# Fitting a helical minibinder to the strands of FliL

A site built largely from beta strands poses a mixed chemical problem: it presents nonpolar side chains to cover, but also backbone groups and charges that need partners once water is displaced. Here the site belongs to a flagellar basal body-associated FliL family protein from Nocardioides, possibly a single domain of it, and the partner is a 90-residue minibinder. All structures and binding outcomes here are computed, not measured.

Target sequence: MLVLDPVQINLEGGHYLRIGIALQMTNNVAHAPDGSKALDATIDLFSGLDMADLGKAKERHHLKEELLEHLEHEYHGDVMGVYFTEFVTQ

Starting binder: STLSVEEALDLFAELLKRQPKDQSEYGVTAYSFALNFVSEEEILKIIGKKIKKGKAKGKTINEAFSFMSKEEIQDFVDEIAELIKEALSQ

Co-folded model of the target and the binder:
């Protein structure tokens, strides 16, 4: 499991999201990869979203699945799961 | 979810070790990780039991934990662990 440092992202309407993620790696991974691609993908996906939508479990599940699909591609199948470790709106 | 109960609780314990127990970050970590498995409504019910006399109204999650004692935060974290265990066992 690779735990990444949280980032703060701008939401719609001047709101903010503080988000941290953990990457579940496959057993084929010899070295923890660089997490910058995962942080970039997270920023791109969550930037400008509606804070009220992020409070809905179905929307968070959908966004997490979409993030995982991007990271499976970016990490050549070495990422098999993504979990929120920090998820706070304000 | 791809995590077993044991994997989820092991990750939860790892994330909590990264946080000071006597600060709101400990509670925020439990809140944020629980969002992977349960609705925010279920989590807020547990928080509501710990915060008396309407002190939580209009406050951020960080502020809500700042009104809780170290013991109250630990009780919240213990209840979150049970909530995750129950959610993944169904």
């Amino acid at each position: 499991m690779l735990v990444l440092d949280p980032v703060q992202i701008n939401l719609e309407g001047g709101h903010y999201l503080r988000i941290g993620i953990a990457l579940q790696m496959t057993n084929n991974v010899a070295h923890a990869p660089d997490g910058s691609k995962a942080l970039d993908a997270t920023i791109d996906l969550f930037s400008g979203l509606d804070m009220a939508d992020l409070g809905k479990a179905k929307e968070r599940h959908h966004l997490k699945e979409e993030l995982l699909e991007h990271l499976e591609h970016e990490y050549h199948g070495d990422v098999m799961g993504v979990y929120f470790t920090e998820f706070v709106t304000q | 979810s791809t995590l077993s109960v044991e994997e989820a609780l092991d990750l939860f314990a790892e994330l909590l070790k990264r946080q000071p127990k006597d600060q709101s970050e400990y509670g925020v970590t439990a809140y944020s990780f629980a969002l992977n498995f349960v609705s925010e409504e279920e989590i807020l019910k547990i928080i509501g039991k710990k915060i008396k006399k309407g002190k939580a109204k209009g406050k951020t999650i960080n502020e809500a934990f700042s009104f809780m004692s170290k013991e109250e935060i630990q009780d919240f974290v213990d209840e979150i662990a049970e909530l995750i265990k129950e959610a993944l066992s169904q």

In the starting model, the binder's N-terminal loop meets target Q24 and Y83, and helix 1 lies against target M1, V3 and T85. Helix 2 follows the target strand from Y83 to F87 and reaches target K64 on a helix. Each mutant is built on the best design so far, the baseline, and compared with it. Residues belong to the binder unless marked as the target's.

## Helix 1 and the N-terminal loop

Judged against the baseline, the R18N and K50S mutant has a looser predicted hold. In helix 1, R18 rests against target V3, a contact the shorter asparagine does not keep, and T2 loses its hydrogen bond to target Y83. Position 50, in helix 3, makes no lasting contact either way, so R18N is the likelier cause.

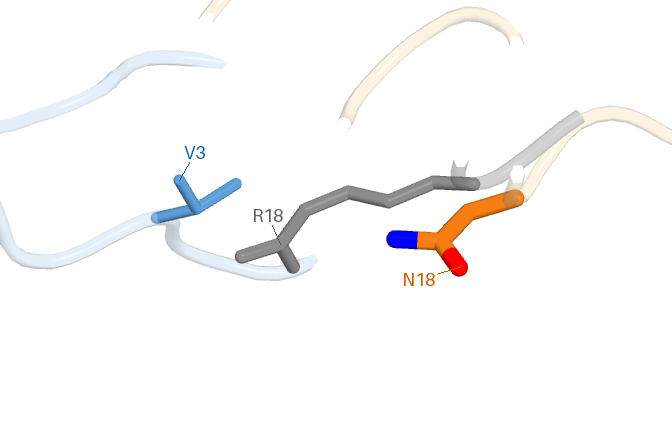
R18N near target V3, with the old side chain in gray, the new one in orange and the target in blue. The close-ups each come from a single predicted structure, whose polar contacts are dashed; the text goes by what most predictions agree on, which may be fewer bonds.

Next come T2G, L3E, E14D and F33Y, and predicted affinity worsens greatly. Glycine gives up T2's hydrogen bonds to target Q24 and Y83, and D14 loses a faint contact with target V3. E3 adds a hydrogen bond to target Y83 and Y33 packs against that ring, but these gains may not repay a floppier loop and a charge in place of leucine.

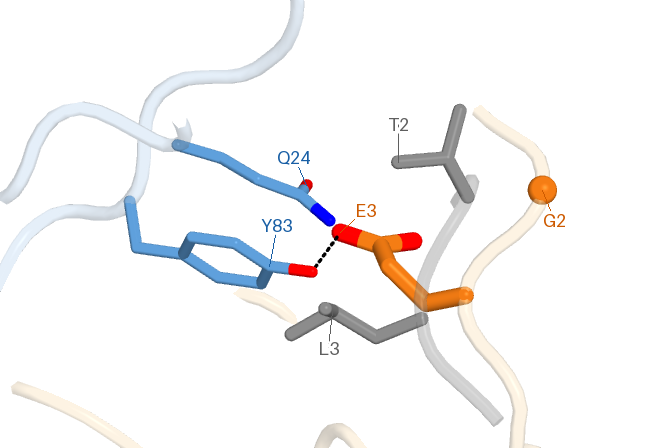
L3E and T2G with target Q24 and Y83.

## Helix 2 and its surroundings

On this prediction, T29S, Y31I, S32I and E40L would make binding much weaker. In the baseline, S32 of helix 2 nestles against target E86 and F87 and hydrogen-bonds to the latter's backbone, while the other replaced residues only graze the target. Isoleucine is bulkier and has no hydroxyl, a plausible cause, although the mutant cannot be placed reliably enough to check.

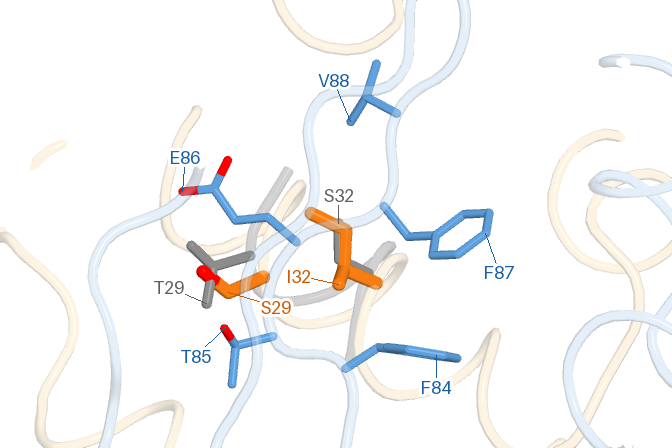
S32I and T29S along target F84 to V88.

Against the baseline, the mutant with L11M, N36A, E40Q and T60I has a far looser modelled hold, with no dependable bound arrangement. N36, in helix 2, normally hydrogen-bonds to target K64 and the backbone of target F84 while lying against target Y83 and F84. Alanine lacks the amide for those bonds, making it the leading suspect, though L11's contact with target M1 is also at stake.

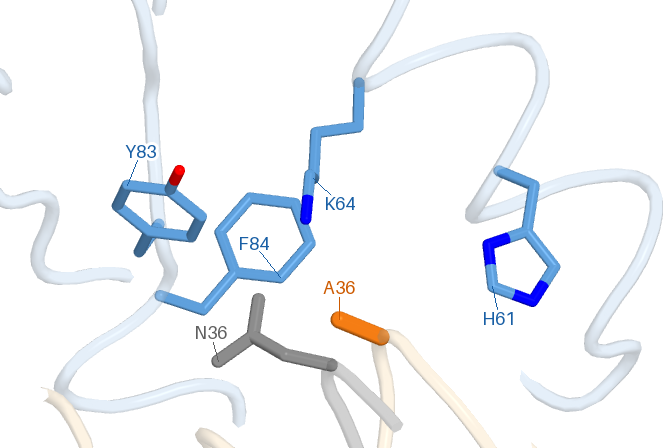
N36A among target H61, K64, Y83 and F84.

With L3V, L15I, V38A and E40D, predicted affinity is roughly maintained, and the baseline stays. Valine still covers target Y83, while I15 keeps target T85 but loses target V3. D40, in helix 3, gains a salt bridge to target R60 and T29 a hydrogen bond to target E86, whereas T2's hydrogen bonds disappear. Gains and losses appear to cancel.

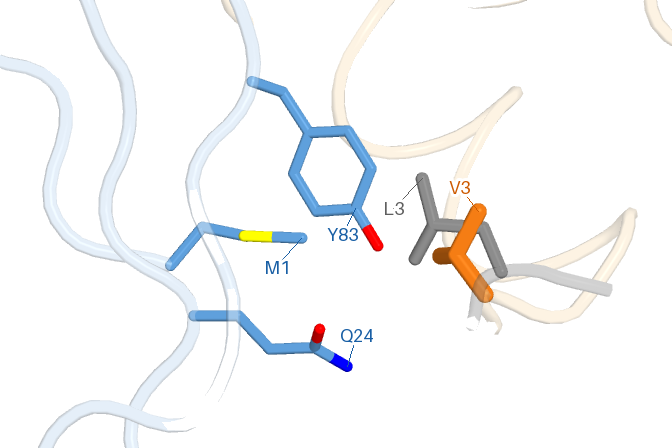
L3V beside target M1, Q24 and Y83.

E14K, Y31F, S32P and F33W are expected to make binding much weaker, and the mutant's position on the target is uncertain. Of the original residues, only S32 is closely engaged. Proline removes its hydroxyl and tends to distort helices, though the large tryptophan next door could also contribute.

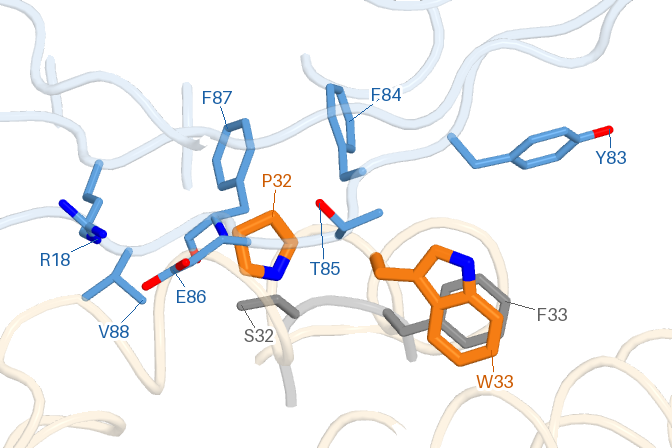
S32P and F33W, laid onto the earlier design's pose, with target R18 and Y83 to V88.

Compared with the baseline, the L3F and S32E mutant's computed hold is far looser, and no trustworthy complex emerges. Glutamate would put a long, negative side chain beside target E86, where serine fits close to the backbone. Crowding and repulsion are reasonable explanations, but the larger residue against target Y83 at position 3 cannot be excluded.

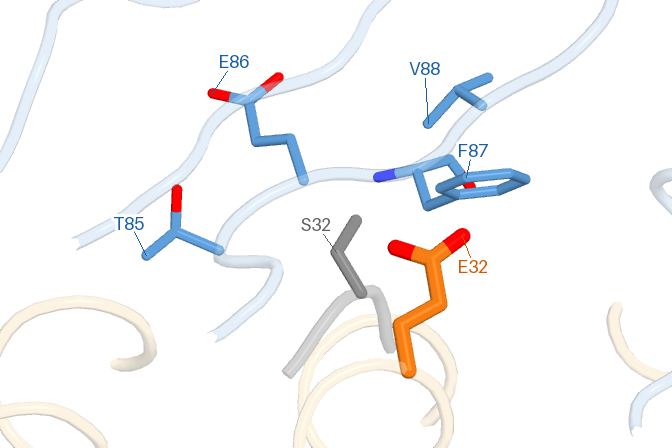
S32E with target T85, E86, F87 and V88.

## The turn into helix 3

For V38A and E40Q, predicted affinity improves, and this mutant becomes the baseline. Before and after, loop position 38 only brushes target R60, and position 40 brushes target G55 and R60. Farther away, backbone hydrogen bonds from S1 and L3 to target Y83 replace T2's bonds. The local contacts do not explain the gain. Both replacements have appeared in mutants that were not kept, a reminder that a group's outcome is no verdict on each member.

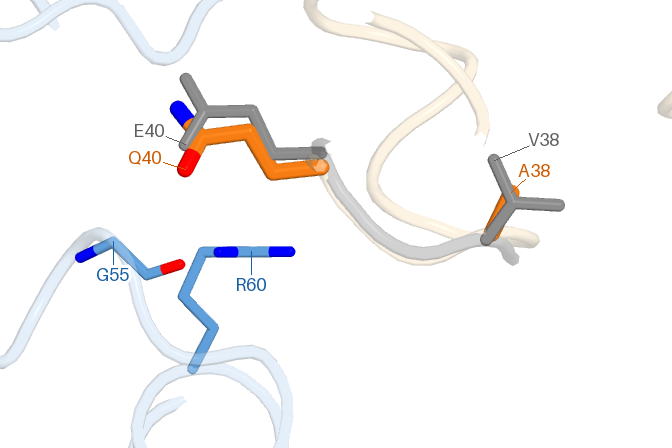
E40Q and V38A near target G55 and R60.

## The face of helix 1 and the periphery

On this prediction, T2N, L11F, I47L and N62D would make binding stronger, and all are carried forward. Where L11 meets only target M1, F11 spreads across target M1, V3, A22 and T85, suggesting that the ring fills this largely nonpolar patch better. Credit may be shared, because N2 hydrogen-bonds to the backbone of target M80 and, through its own backbone, to target Y83, as L3's backbone bond lapses. L47 makes no stable contact, and D62 in helix 4 just reaches target V88.

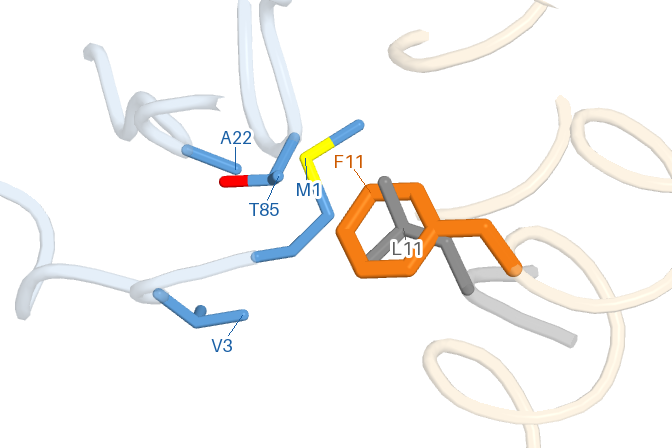
L11F with target M1, V3, A22 and T85.

Judged against this baseline, the Q19N, E25K, Y26V and G48A mutant has a firmer predicted hold and takes its place. These positions lie in the loop after helix 1 and in helices 2 and 3, and none engages the target consistently before or after. Contacts therefore offer no explanation. Alanine may steady helix 3, or the charge reversal may suit target E86 at a distance, but both ideas are conjecture.

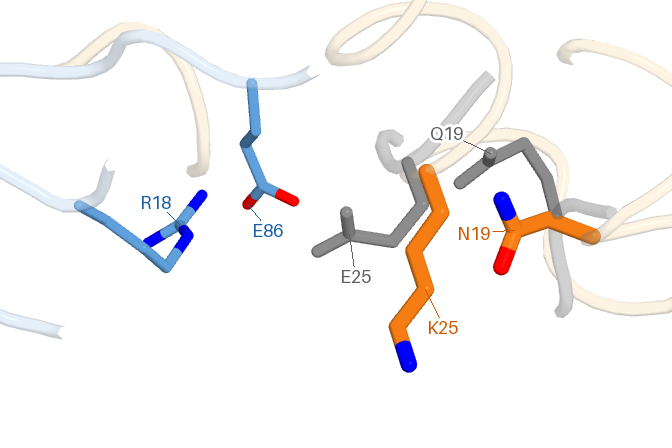
E25K and Q19N with target R18 and E86.

With V5T and Q40D, computed affinity is about the same, so neither is kept. Position 5, in helix 1, stays out of contact. D40 retains glutamine's packing against target G55 and adds a salt bridge to target R60, but a hydrogen bond that A38's backbone makes to that arginine in the baseline is lost. An exposed salt bridge competes with water and may add little.

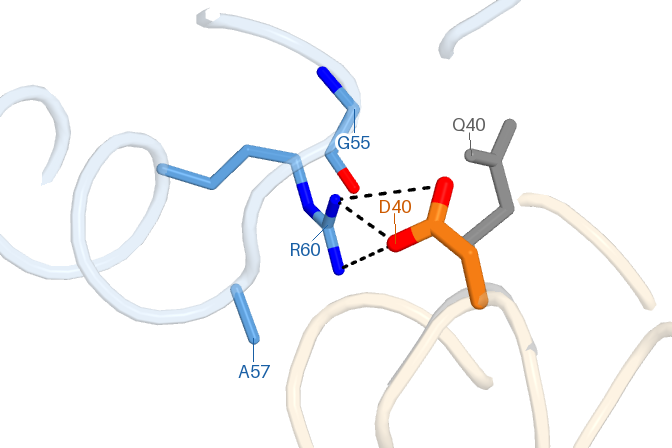
Q40D beside target G55, A57 and R60.

## Around target F87 and R18

L35P and D62E would make binding much weaker in this model, which finds no convincing placement. In the baseline, L35 of helix 2 lies against target R60 and F87, and D62 now forms a salt bridge with target R18. Glutamate keeps the charge but changes its reach. Proline seems more damaging, since it both shrinks the packing surface and strains the helix.

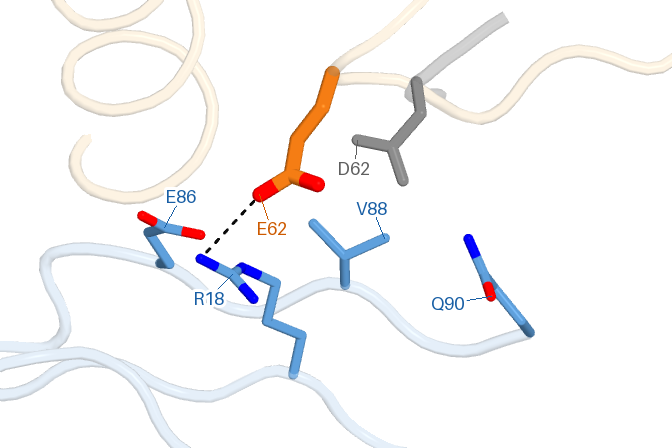
D62E with target R18, E86, V88 and Q90.

Set against the baseline, the D22R and S32N mutant's predicted hold is far looser. Loop position 22 has no regular contact in either form. N32 still touches target E86 but loses both the packing and the backbone hydrogen bond at target F87. D62's salt bridge and L15's contact with target V3 also go. Polarity alone seems insufficient at position 32, where serine's short reach probably matters.

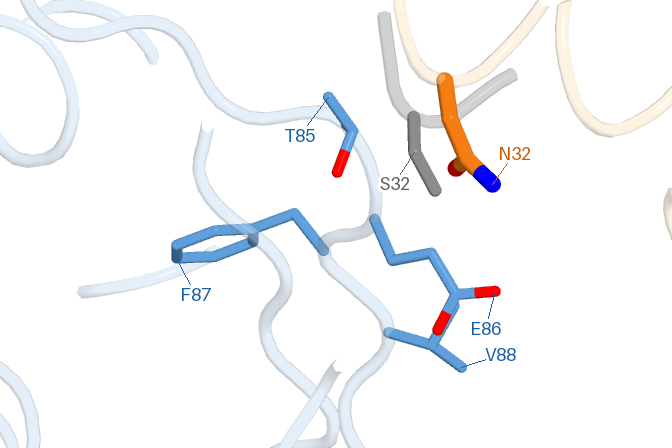
S32N along target T85 to V88.

## The packing surfaces of helices 1 and 2

For L3Q and F11P, predicted affinity falls steeply. Q3 hydrogen-bonds to target Y83 and still packs there, but leaves target M1. P11 touches target M1 and Y83 while giving up phenylalanine's contacts with target V3, A22 and T85. Lost nonpolar coverage and a proline within helix 1 probably outweigh the new contacts.

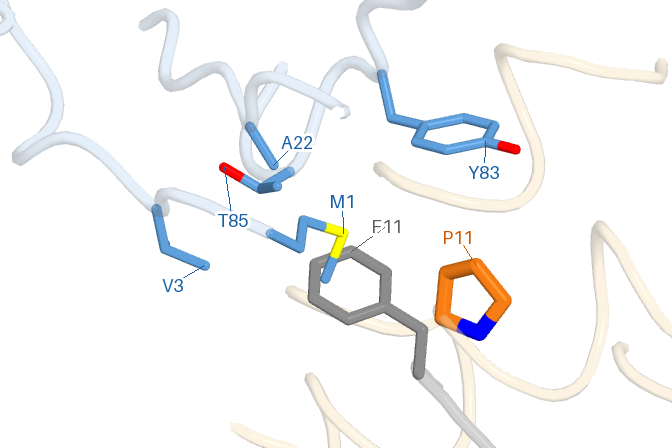
F11P with target M1, V3, A22, Y83 and T85.

On this prediction, S32Y, L35W, N36I and S39E would make binding much weaker, leaving the bound geometry unresolved. Loop residue S39 only skims target R60, but S32 and N36 both bond to the target strand's backbone. Replacing them while enlarging L35 probably stops helix 2 from lying close.

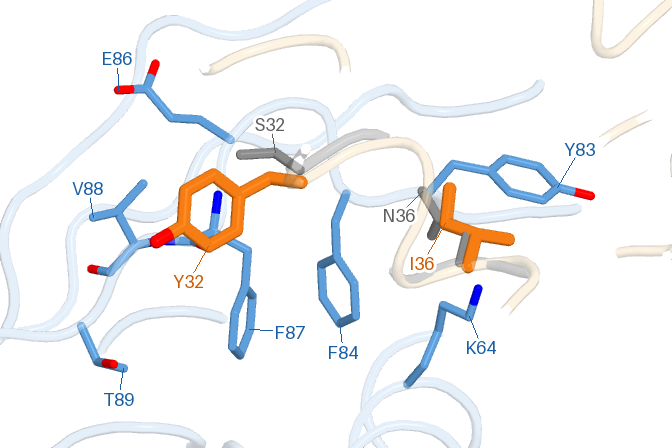
S32Y and N36I, laid onto the earlier design's pose, near target K64, Y83, F84, E86 and F87.

Relative to the baseline, the F11N, L15A, L35K and I61Q mutant has a far looser computed hold and no reliable fit. F11 and L15 normally cover target V3 and T85, L35 meets target R60 and F87, and I61 in helix 4 rests on target V88. Each becomes smaller or more polar, which likely strips away hydrophobic packing, and lysine may also repel target R60.

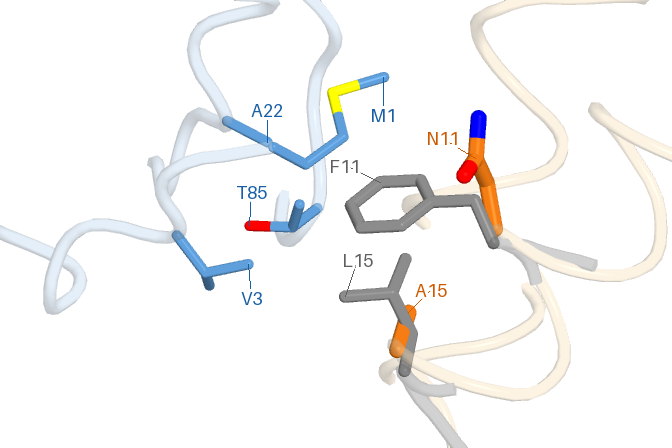
F11N and L15A, laid onto the earlier design's pose, with target M1, V3, A22 and T85.

With N2H, L3Q, L35F and A38D, expected affinity worsens sharply, and the new contacts cannot be read with confidence. N2 only grazes target Y83 in this baseline, so it may matter least. Glutamine makes position 3 polar, phenylalanine may crowd the space by target R60 and F87, and aspartate may disturb the loop whose backbone bonds to target R60.

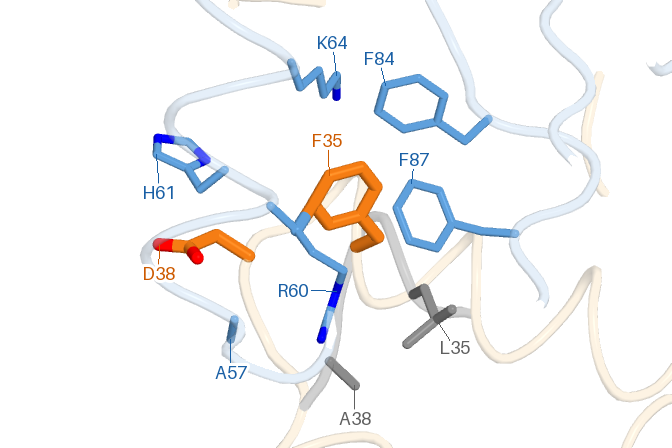
L35F and A38D near target R60, K64, F84 and F87.

## The interface as a whole

The best design carries T2N, L11F, Q19N, E25K, Y26V, V38A, E40Q, I47L, G48A and N62D. It is predicted to bind far better than the start, with a confidently modelled interface.

Final binder: SNLSVEEALDFFAELLKRNPKDQSKVGVTAYSFALNFASQEEILKILAKKIKKGKAKGKTIDEAFSFMSKEEIQDFVDEIAELIKEALSQ

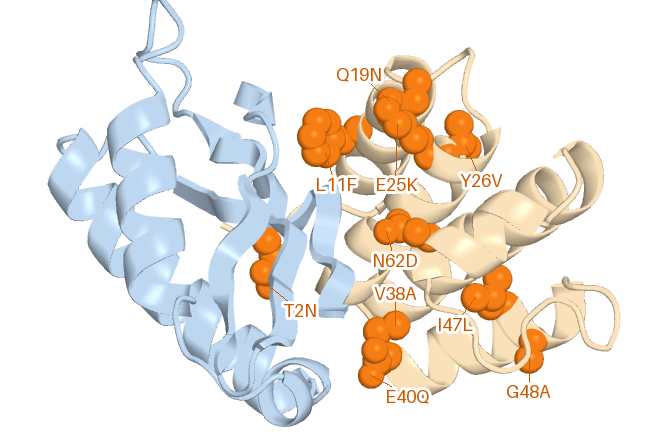
The final complex, with the target in pale blue, the binder in pale orange and side chains that differ from the start as orange spheres.

Because every mutant combines replacements, the preferences of single positions are inferences. The predictions favor compact polar side chains where helix 2 meets the target's backbone: serine at 32 for target F87, and asparagine at 36 for target F84 and nearby K64. Around them they favor nonpolar packing, with an aliphatic residue at 3 on target Y83, phenylalanine at 11 and leucine at 15 over target V3 and T85, leucine at 35 on target F87, and isoleucine at 61 on target V88.

At the rim, the favored design keeps R18 against target V3, places A38 and Q40 by target R60 and G55, and pairs D62 with target R18. A salt bridge from position 40 to target R60 brings no evident predicted gain. The predictions argue against larger side chains at 32 or 35, losing the amide at 36, polar replacements in the nonpolar patches, and proline in the contacting helices.